# Side-chain choices in a minibinder against the ribonuclease P protein

The target was the protein component of ribonuclease P, the enzyme that trims precursor tRNAs, from Atribacterota (possibly just one domain of it). Its site combined a phenylalanine-rich patch, formed by a helix and neighboring strands, with an arginine-rich flank.

Target sequence: MMETLTRERDFARIFEEGKRIGIGPLRLFFYRREMGPVRVCFVGRSKKAVCRNRIRRRLREAFRVHYYPIWKDQPFDLVFVGDEGIASVEFPLLVRWMGELLGRVEQDG

Starting binder sequence: MSELEKKVEEIKKFLKEDWDDIVEEAEETDEGEDGWDLMVSALMDVYTKPRSEVREVARGGDKEEKKEFEEELNYYLKKIEAYKERKRKRQ

Predicted complex (target, then binder):
Amino acid sequence: MMETLTRERDFARIFEEGKRIGIGPLRLFFYRREMGPVRVCFVGRSKKAVCRNRIRRRLREAFRVHYYPIWKDQPFDLVFVGDEGIASVEFPLLVRWMGELLGRVEQDG
Amino acid sequence: MSELEKKVEEIKKFLKEDWDDIVEEAEETDEGEDGWDLMVSALMDVYTKPRSEVREVARGGDKEEKKEFEEELNYYLKKIEAYKERKRKRQ
């Protein structure tokens, strides 16, 4: 089961002290911890609630299916942020964008 | 302190003080779940821009940047006010 970020101070640390990378309508904020499992959050950026929920679900599914088995024990806090284009983009392309960002996180150390 | 800086600080204060209540509402209602998404976005926008940068935006070197940032802050403040009104009615 994926562990999720819920505490204000954890989000604040990620946004203030972490790093940000992006590709197209997808952004990833990340912070490396000393230990522990990956913790994630999926955010949809739209003025429409239905769209925000769709973005969140698509991001969660892409990560859960394709990357979580590899990432579950990595000590990272990850916040995936999707703009409105994420709601309609082809799912294989979304998966590819996510993998490219996660590859960049690994190389950053 | 500029008006933009005051708005950023007001949003930060709310987020620090009311976060647990925001999470609780998100677990209990559809409106609260929607509010959670918006408040994580607010955290992102106010914590990724240091105070000196907010001050420089406020000075108006780029009028479009100032307008866009102020509209974003006003949007969050409007949602915070709606949250406070719902909380008052639940008492």

All structures and outcomes here were computed from models of the interface, and none was measured. Each step mutated the working design, meaning the best binder so far, and its mutations were carried forward only if it ranked higher.

## Helices 1 and 2 across the site

Step 1 was D34N+L43I, in binder helix 2. Asp34 had formed a salt bridge with target Arg52, while Leu43 lay against target Glu8, Phe11 and Phe15. The pair ranked far lower. No reliable complex emerged, so the lost charge could not be separated from the altered branching.

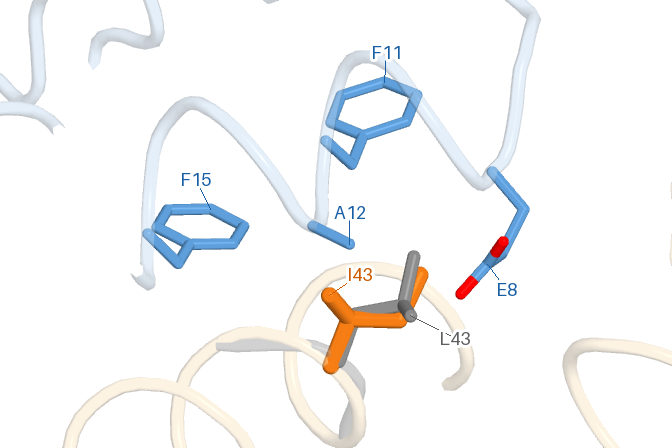
L43I beside target Glu8, Phe11 and Phe15, with the old side chain gray, the new one orange and target residues blue. Each close-up shows one of several predicted models, with close polar atoms joined by dashes; the text follows the consensus of the predictions, so the two can differ.

Step 2, K16G, replaced a helix 1 lysine that grazed target Glu8. It was predicted to be deleterious. Glycine kept no lasting contact, and probably cost both helix stability and a mild charge attraction.

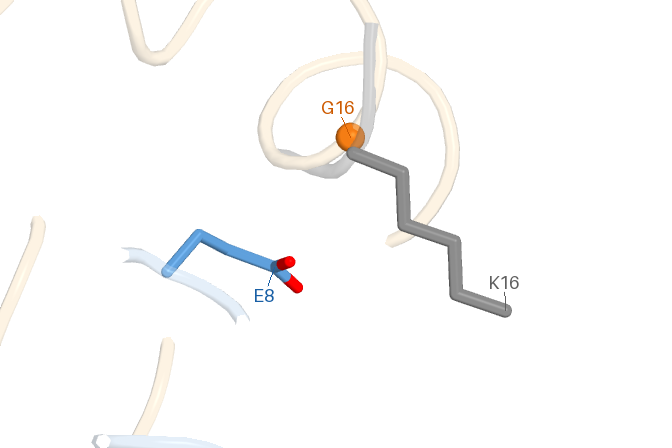
K16G and target Glu8.

In step 3, K16E reversed the charge of that same lysine. This also ranked lower. Glutamate still brushed target Glu8, and both results suggested a preference for positive charge beside this acid.

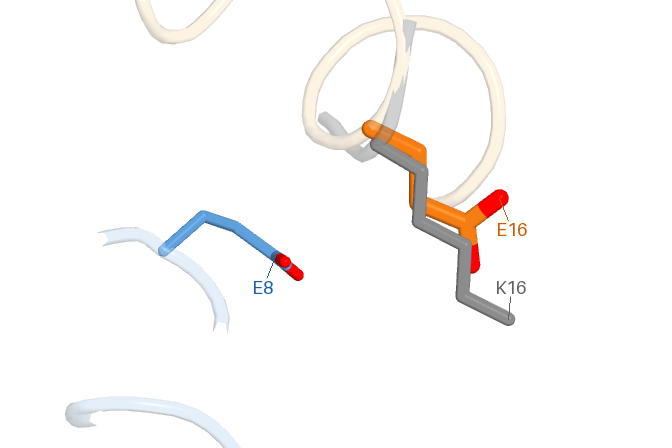
K16E and target Glu8.

Step 4 combined D37E+L38D+T48Y+Y75W. Asp37 had paired with target Arg56, Leu38 rested on target Arg52, Thr48 met target Phe15 and Phe29, and Tyr75 skimmed target Lys47. The set was computed to be strongly unfavorable. With no trustworthy pose, crowding by the larger rings was only one possible cause.

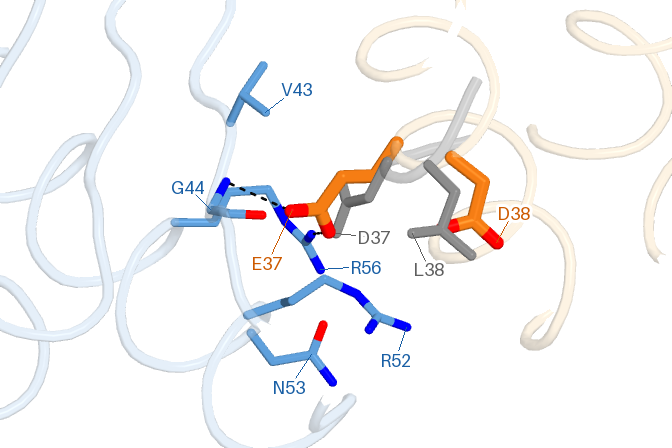
D37E+L38D near target Arg52, Asn53 and Arg56.

Step 5, D34E, lengthened the acid paired with target Arg52. It was predicted to be neutral, so Asp34 stayed. Glutamate preserved the bridge and reached target Ala49, suggesting that the flexible arginine could accommodate either length.

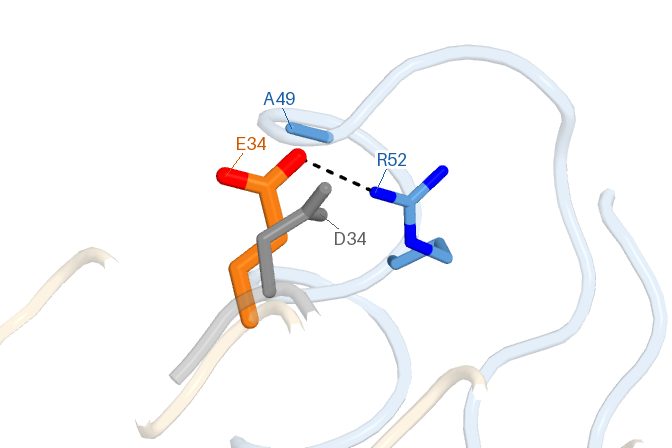
D34E with target Ala49 and Arg52.

Step 6 was E33D+S41Q+L43I+Y76I. Glu33 had bridged to target Arg56, Ser41 and, faintly, Tyr76 touched target Arg45, and Leu43 covered the aromatic patch. The variant ranked far lower and could not be placed reliably. Sharing L43I with step 1 cast suspicion on beta-branching there, though that mutation was never tested alone.

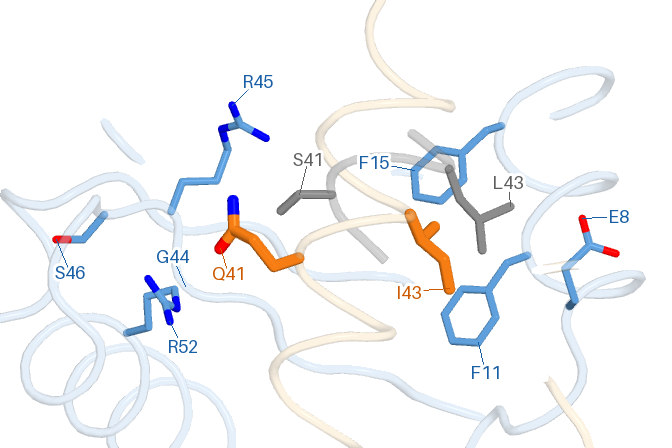
S41Q+L43I near target Phe11, Phe15 and Arg45.

## Helix 2 against the aromatic patch and strands

Step 7, L43G+D45A, removed the leucine on the patch and an aspartate paired with target Arg45. The effect was computed to be unfavorable. Gly43 scarcely reached target Phe15, and Ala45 held no contact. Binder Val23 picked up target Thr6, but Leu38 and Ser41 lost their packing. Reduced burial and the missing salt bridge could both have contributed.

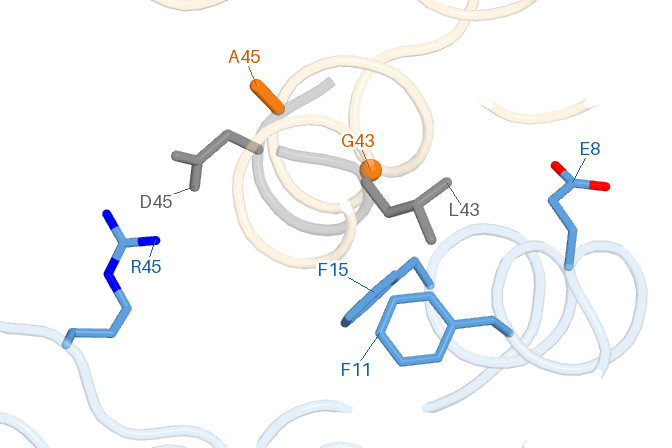
L43G+D45A with target Phe11, Phe15 and Arg45.

Step 8 tried E33I+M44Q. Glu33 had paired with target Arg56, and Met44 nestled among target Phe15, Phe29, Arg45 and Val81. This was predicted to be strongly deleterious. Ile33 lost the bridge, while Gln44 kept both rings and hydrogen-bonded to target Arg45 but lost target Val81. An amide probably suited that greasy pocket poorly, although the lost charge may also have mattered.

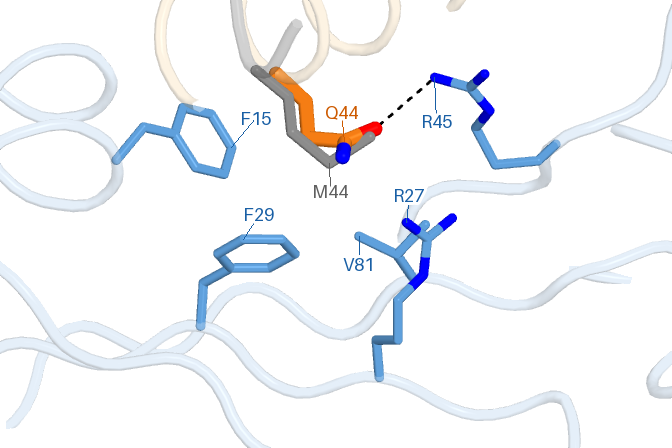
M44Q among target Phe15, Phe29, Arg45 and Val81.

Step 9, D37N, neutralized the aspartate bridging to target Arg56. It ranked far higher and became the working design. Asn37 still leaned on that arginine, but also met target Val43 and Gly44 and hydrogen-bonded to the latter's backbone. Binder Val40 gained target Phe15, while Ser41 loosened from target Arg45. Unlike aspartate, asparagine can donate a side-chain hydrogen bond, which likely suited the strand backbone.

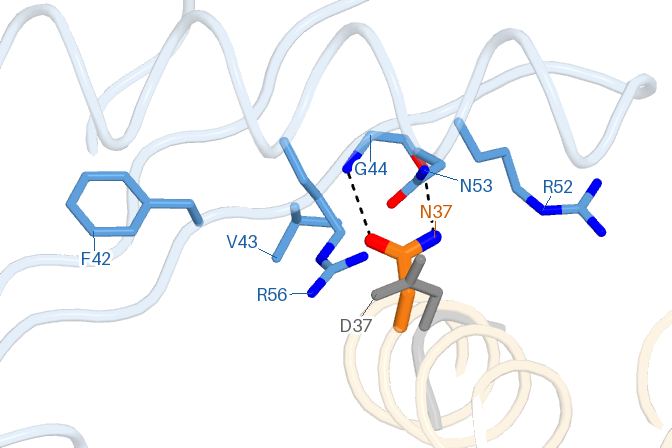
D37N with target Val43, Gly44 and Arg56.

Step 10 was V40M+S41Q+V46S+S52G. Val40 had fitted against target Phe11, Phe15, Cys41 and Val43, Ser41 skirted the strand, and the other two had no regular partner. The combination was computed to be highly unfavorable. Gln41 bonded to the backbone of target Gly44 and other contacts appeared, but Met40 lacked target Cys41 and Leu38 left target Arg52. Longer side chains may have shifted a closely seated helix.

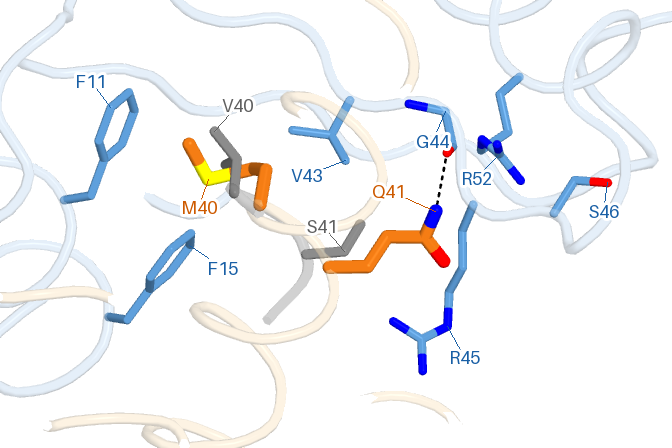
V40M+S41Q near target Phe11, Phe15, Gly44 and Arg45.

## Helix 1 and the target's N-terminal segment

Step 11, W19Q, replaced a tryptophan that hydrogen-bonded to the backbone of target Thr6 and covered target Arg7, Glu8 and Phe11. It ranked far lower. Gln19 retained target Arg7 and bonded to the backbone of target Glu8, and binder Asp20 gained a salt bridge. However, position 19 lost target Thr6 and Phe11, and helix 2 shed some packing. Glutamine was perhaps too polar here.

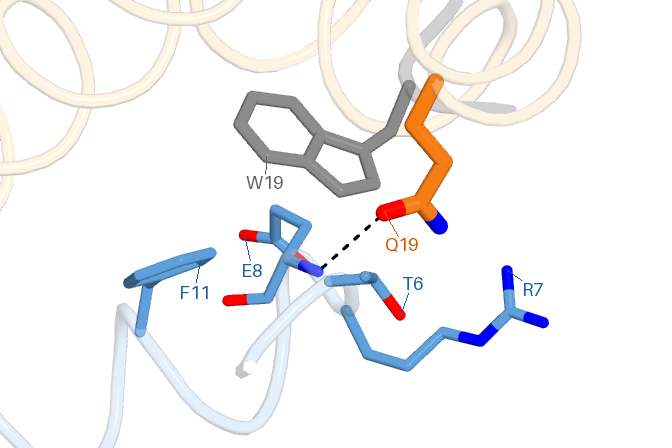
W19Q beside target Thr6, Arg7, Glu8 and Phe11.

Step 12, L15V, shortened a leucine in marginal contact with target Glu8. It was predicted to be deleterious. Valine actually touched that glutamate more, so the contacts did not explain the result; its weaker helix preference might.

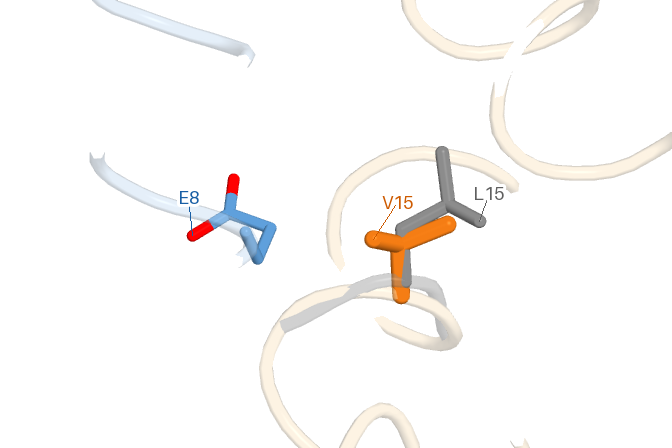
L15V and target Glu8.

## The hydrophobic center and its rim

Step 13 paired L38E+L43M, changing the leucines on target Arg52 and on the aromatic patch. It was computed to be favorable, and both mutations were kept. Glu38 added a salt bridge to that arginine, while Met43 retained the leucine's partners. Binder Asn37 and Tyr75 gained hydrogen bonds to target Arg56 and Arg52, respectively. Charge pairing, methionine's flexibility or both could have helped.

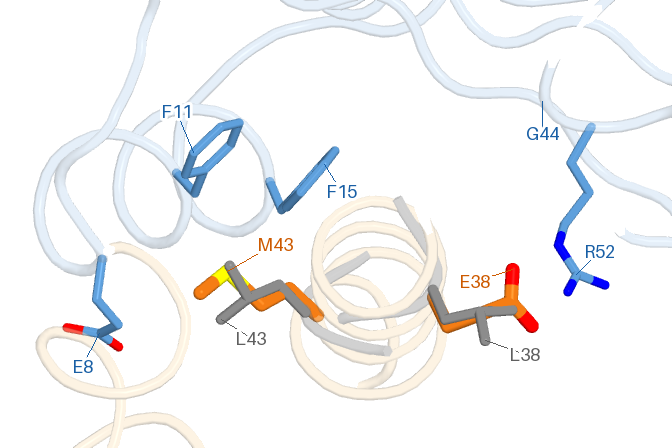
L38E+L43M with target Phe11, Phe15 and Arg52.

Step 14 was K6E+W36D+V40M+S41Q. Lys6 had no stable partner, Trp36 and Val40 both touched target Phe11, and Ser41 grazed the strand. It ranked far lower, with no dependable binding geometry. Placing an acid beside the aromatic patch was a plausible cause, as was the V40M+S41Q pair shared with step 10.

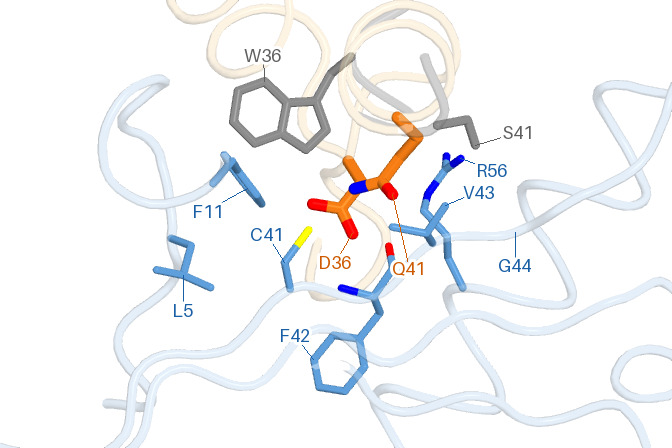
W36D+S41Q laid onto the earlier design's pose, near target Phe11, Val43 and Gly44.

Step 15, M43F+M44Y, put rings in place of the methionines spanning target Phe11, Phe15, Phe29 and Val81. This was predicted to be severely deleterious. The pose was uncertain, but rigid rings may have been too bulky where flexible chains had fitted.

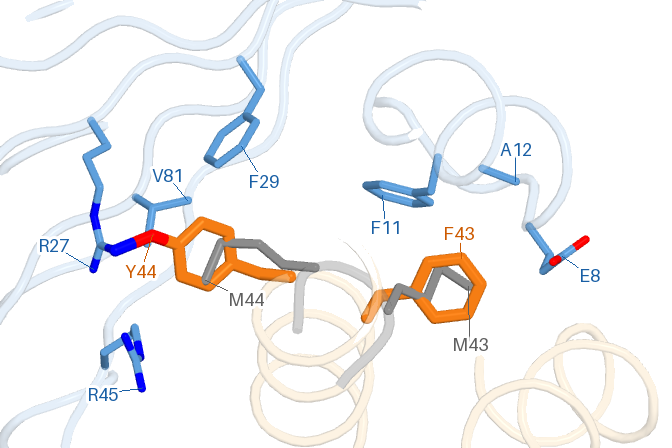
M43F+M44Y near target Phe11, Phe29 and Val81.

Step 16 combined L15F+K16E+Y47L+E72D. Leu15 and Lys16 had brushed target Glu8, Tyr47 hydrogen-bonded to it while lying along its helix, and Glu72 paired with target Arg45. The set was computed to be very unfavorable. No convincing complex was available to apportion blame, although K16E had already ranked lower alone.

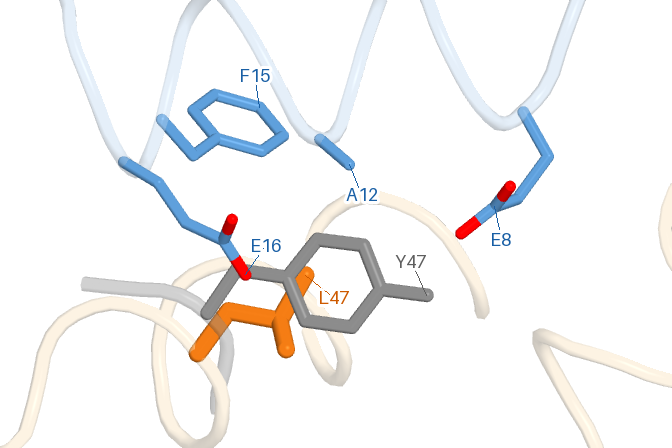
Y47L with target Glu8, Ala12, Phe15 and Glu16.

Step 17 was W19M+G35T+W36V+E38L. Trp19 had covered the target's N-terminal segment, Gly35 had no regular partner, Trp36 touched target Phe11, and Glu38 bridged to target Arg52. The set was predicted to be beneficial and was retained. Met19 touched only target Glu8, Thr35 and Val36 made no lasting contact, and Leu38 kept the packing without the bridge. Asn37 lost its bond to target Arg56, and Met43 left target Glu8. Meanwhile, binder Asp20 engaged target Arg7 and the backbone of target Glu8, and Val23 met target Thr6. Removing two bulky rings may have let helix 1 settle differently, but no single mutation could be credited.

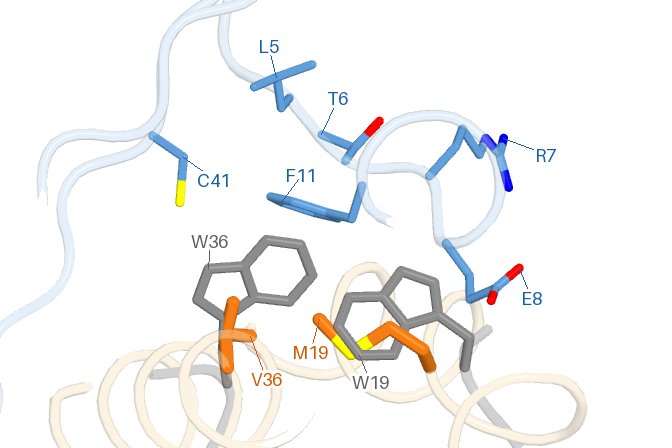
W19M+W36V near target Thr6, Arg7, Glu8 and Phe11.

## The whole interface

Step 17 gave the best design overall. It ranked far higher than the start, from which it differed by W19M+G35T+W36V+D37N+L43M, and its interface was modelled with confidence.

Final binder sequence: MSELEKKVEEIKKFLKEDMDDIVEEAEETDEGEDTVNLMVSAMMDVYTKPRSEVREVARGGDKEEKKEFEEELNYYLKKIEAYKERKRKRQ

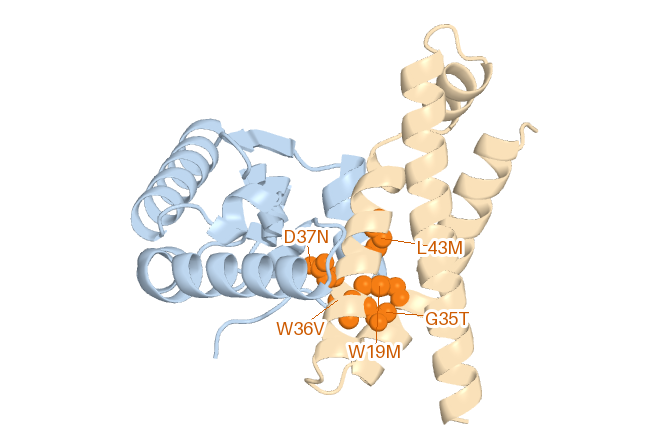
The final complex, with the target pale blue, the binder pale orange and side chains that differ from the start as orange spheres.

The predictions favored a binder whose helix 2 carried the interface. The clearest preference was Asn37, a neutral amide reaching the backbone of target Gly44. Compact Val40 and flexible Met43 and Met44 covered the target's phenylalanines, with Tyr47 and Thr48 alongside and a small Ser41 facing the strand.

Around that center, the favored designs matched charges. Binder Glu33 faced target Arg56, either acid at position 34 faced target Arg52, Asp45 and Glu72 faced target Arg45, Lys16 faced target Glu8, and Asp20 faced target Arg7. Binder position 19 appeared to need hydrophobic character, though not necessarily a ring.

The predictions argued against glutamine at binder position 19, valine at 15, and glycine or glutamate at 16. Less certainly, because the evidence came from combined mutations, they disfavored enlarging 40 and 41 together, isoleucine or glycine at 43, glutamine at 44, and aromatic rings at both 43 and 44.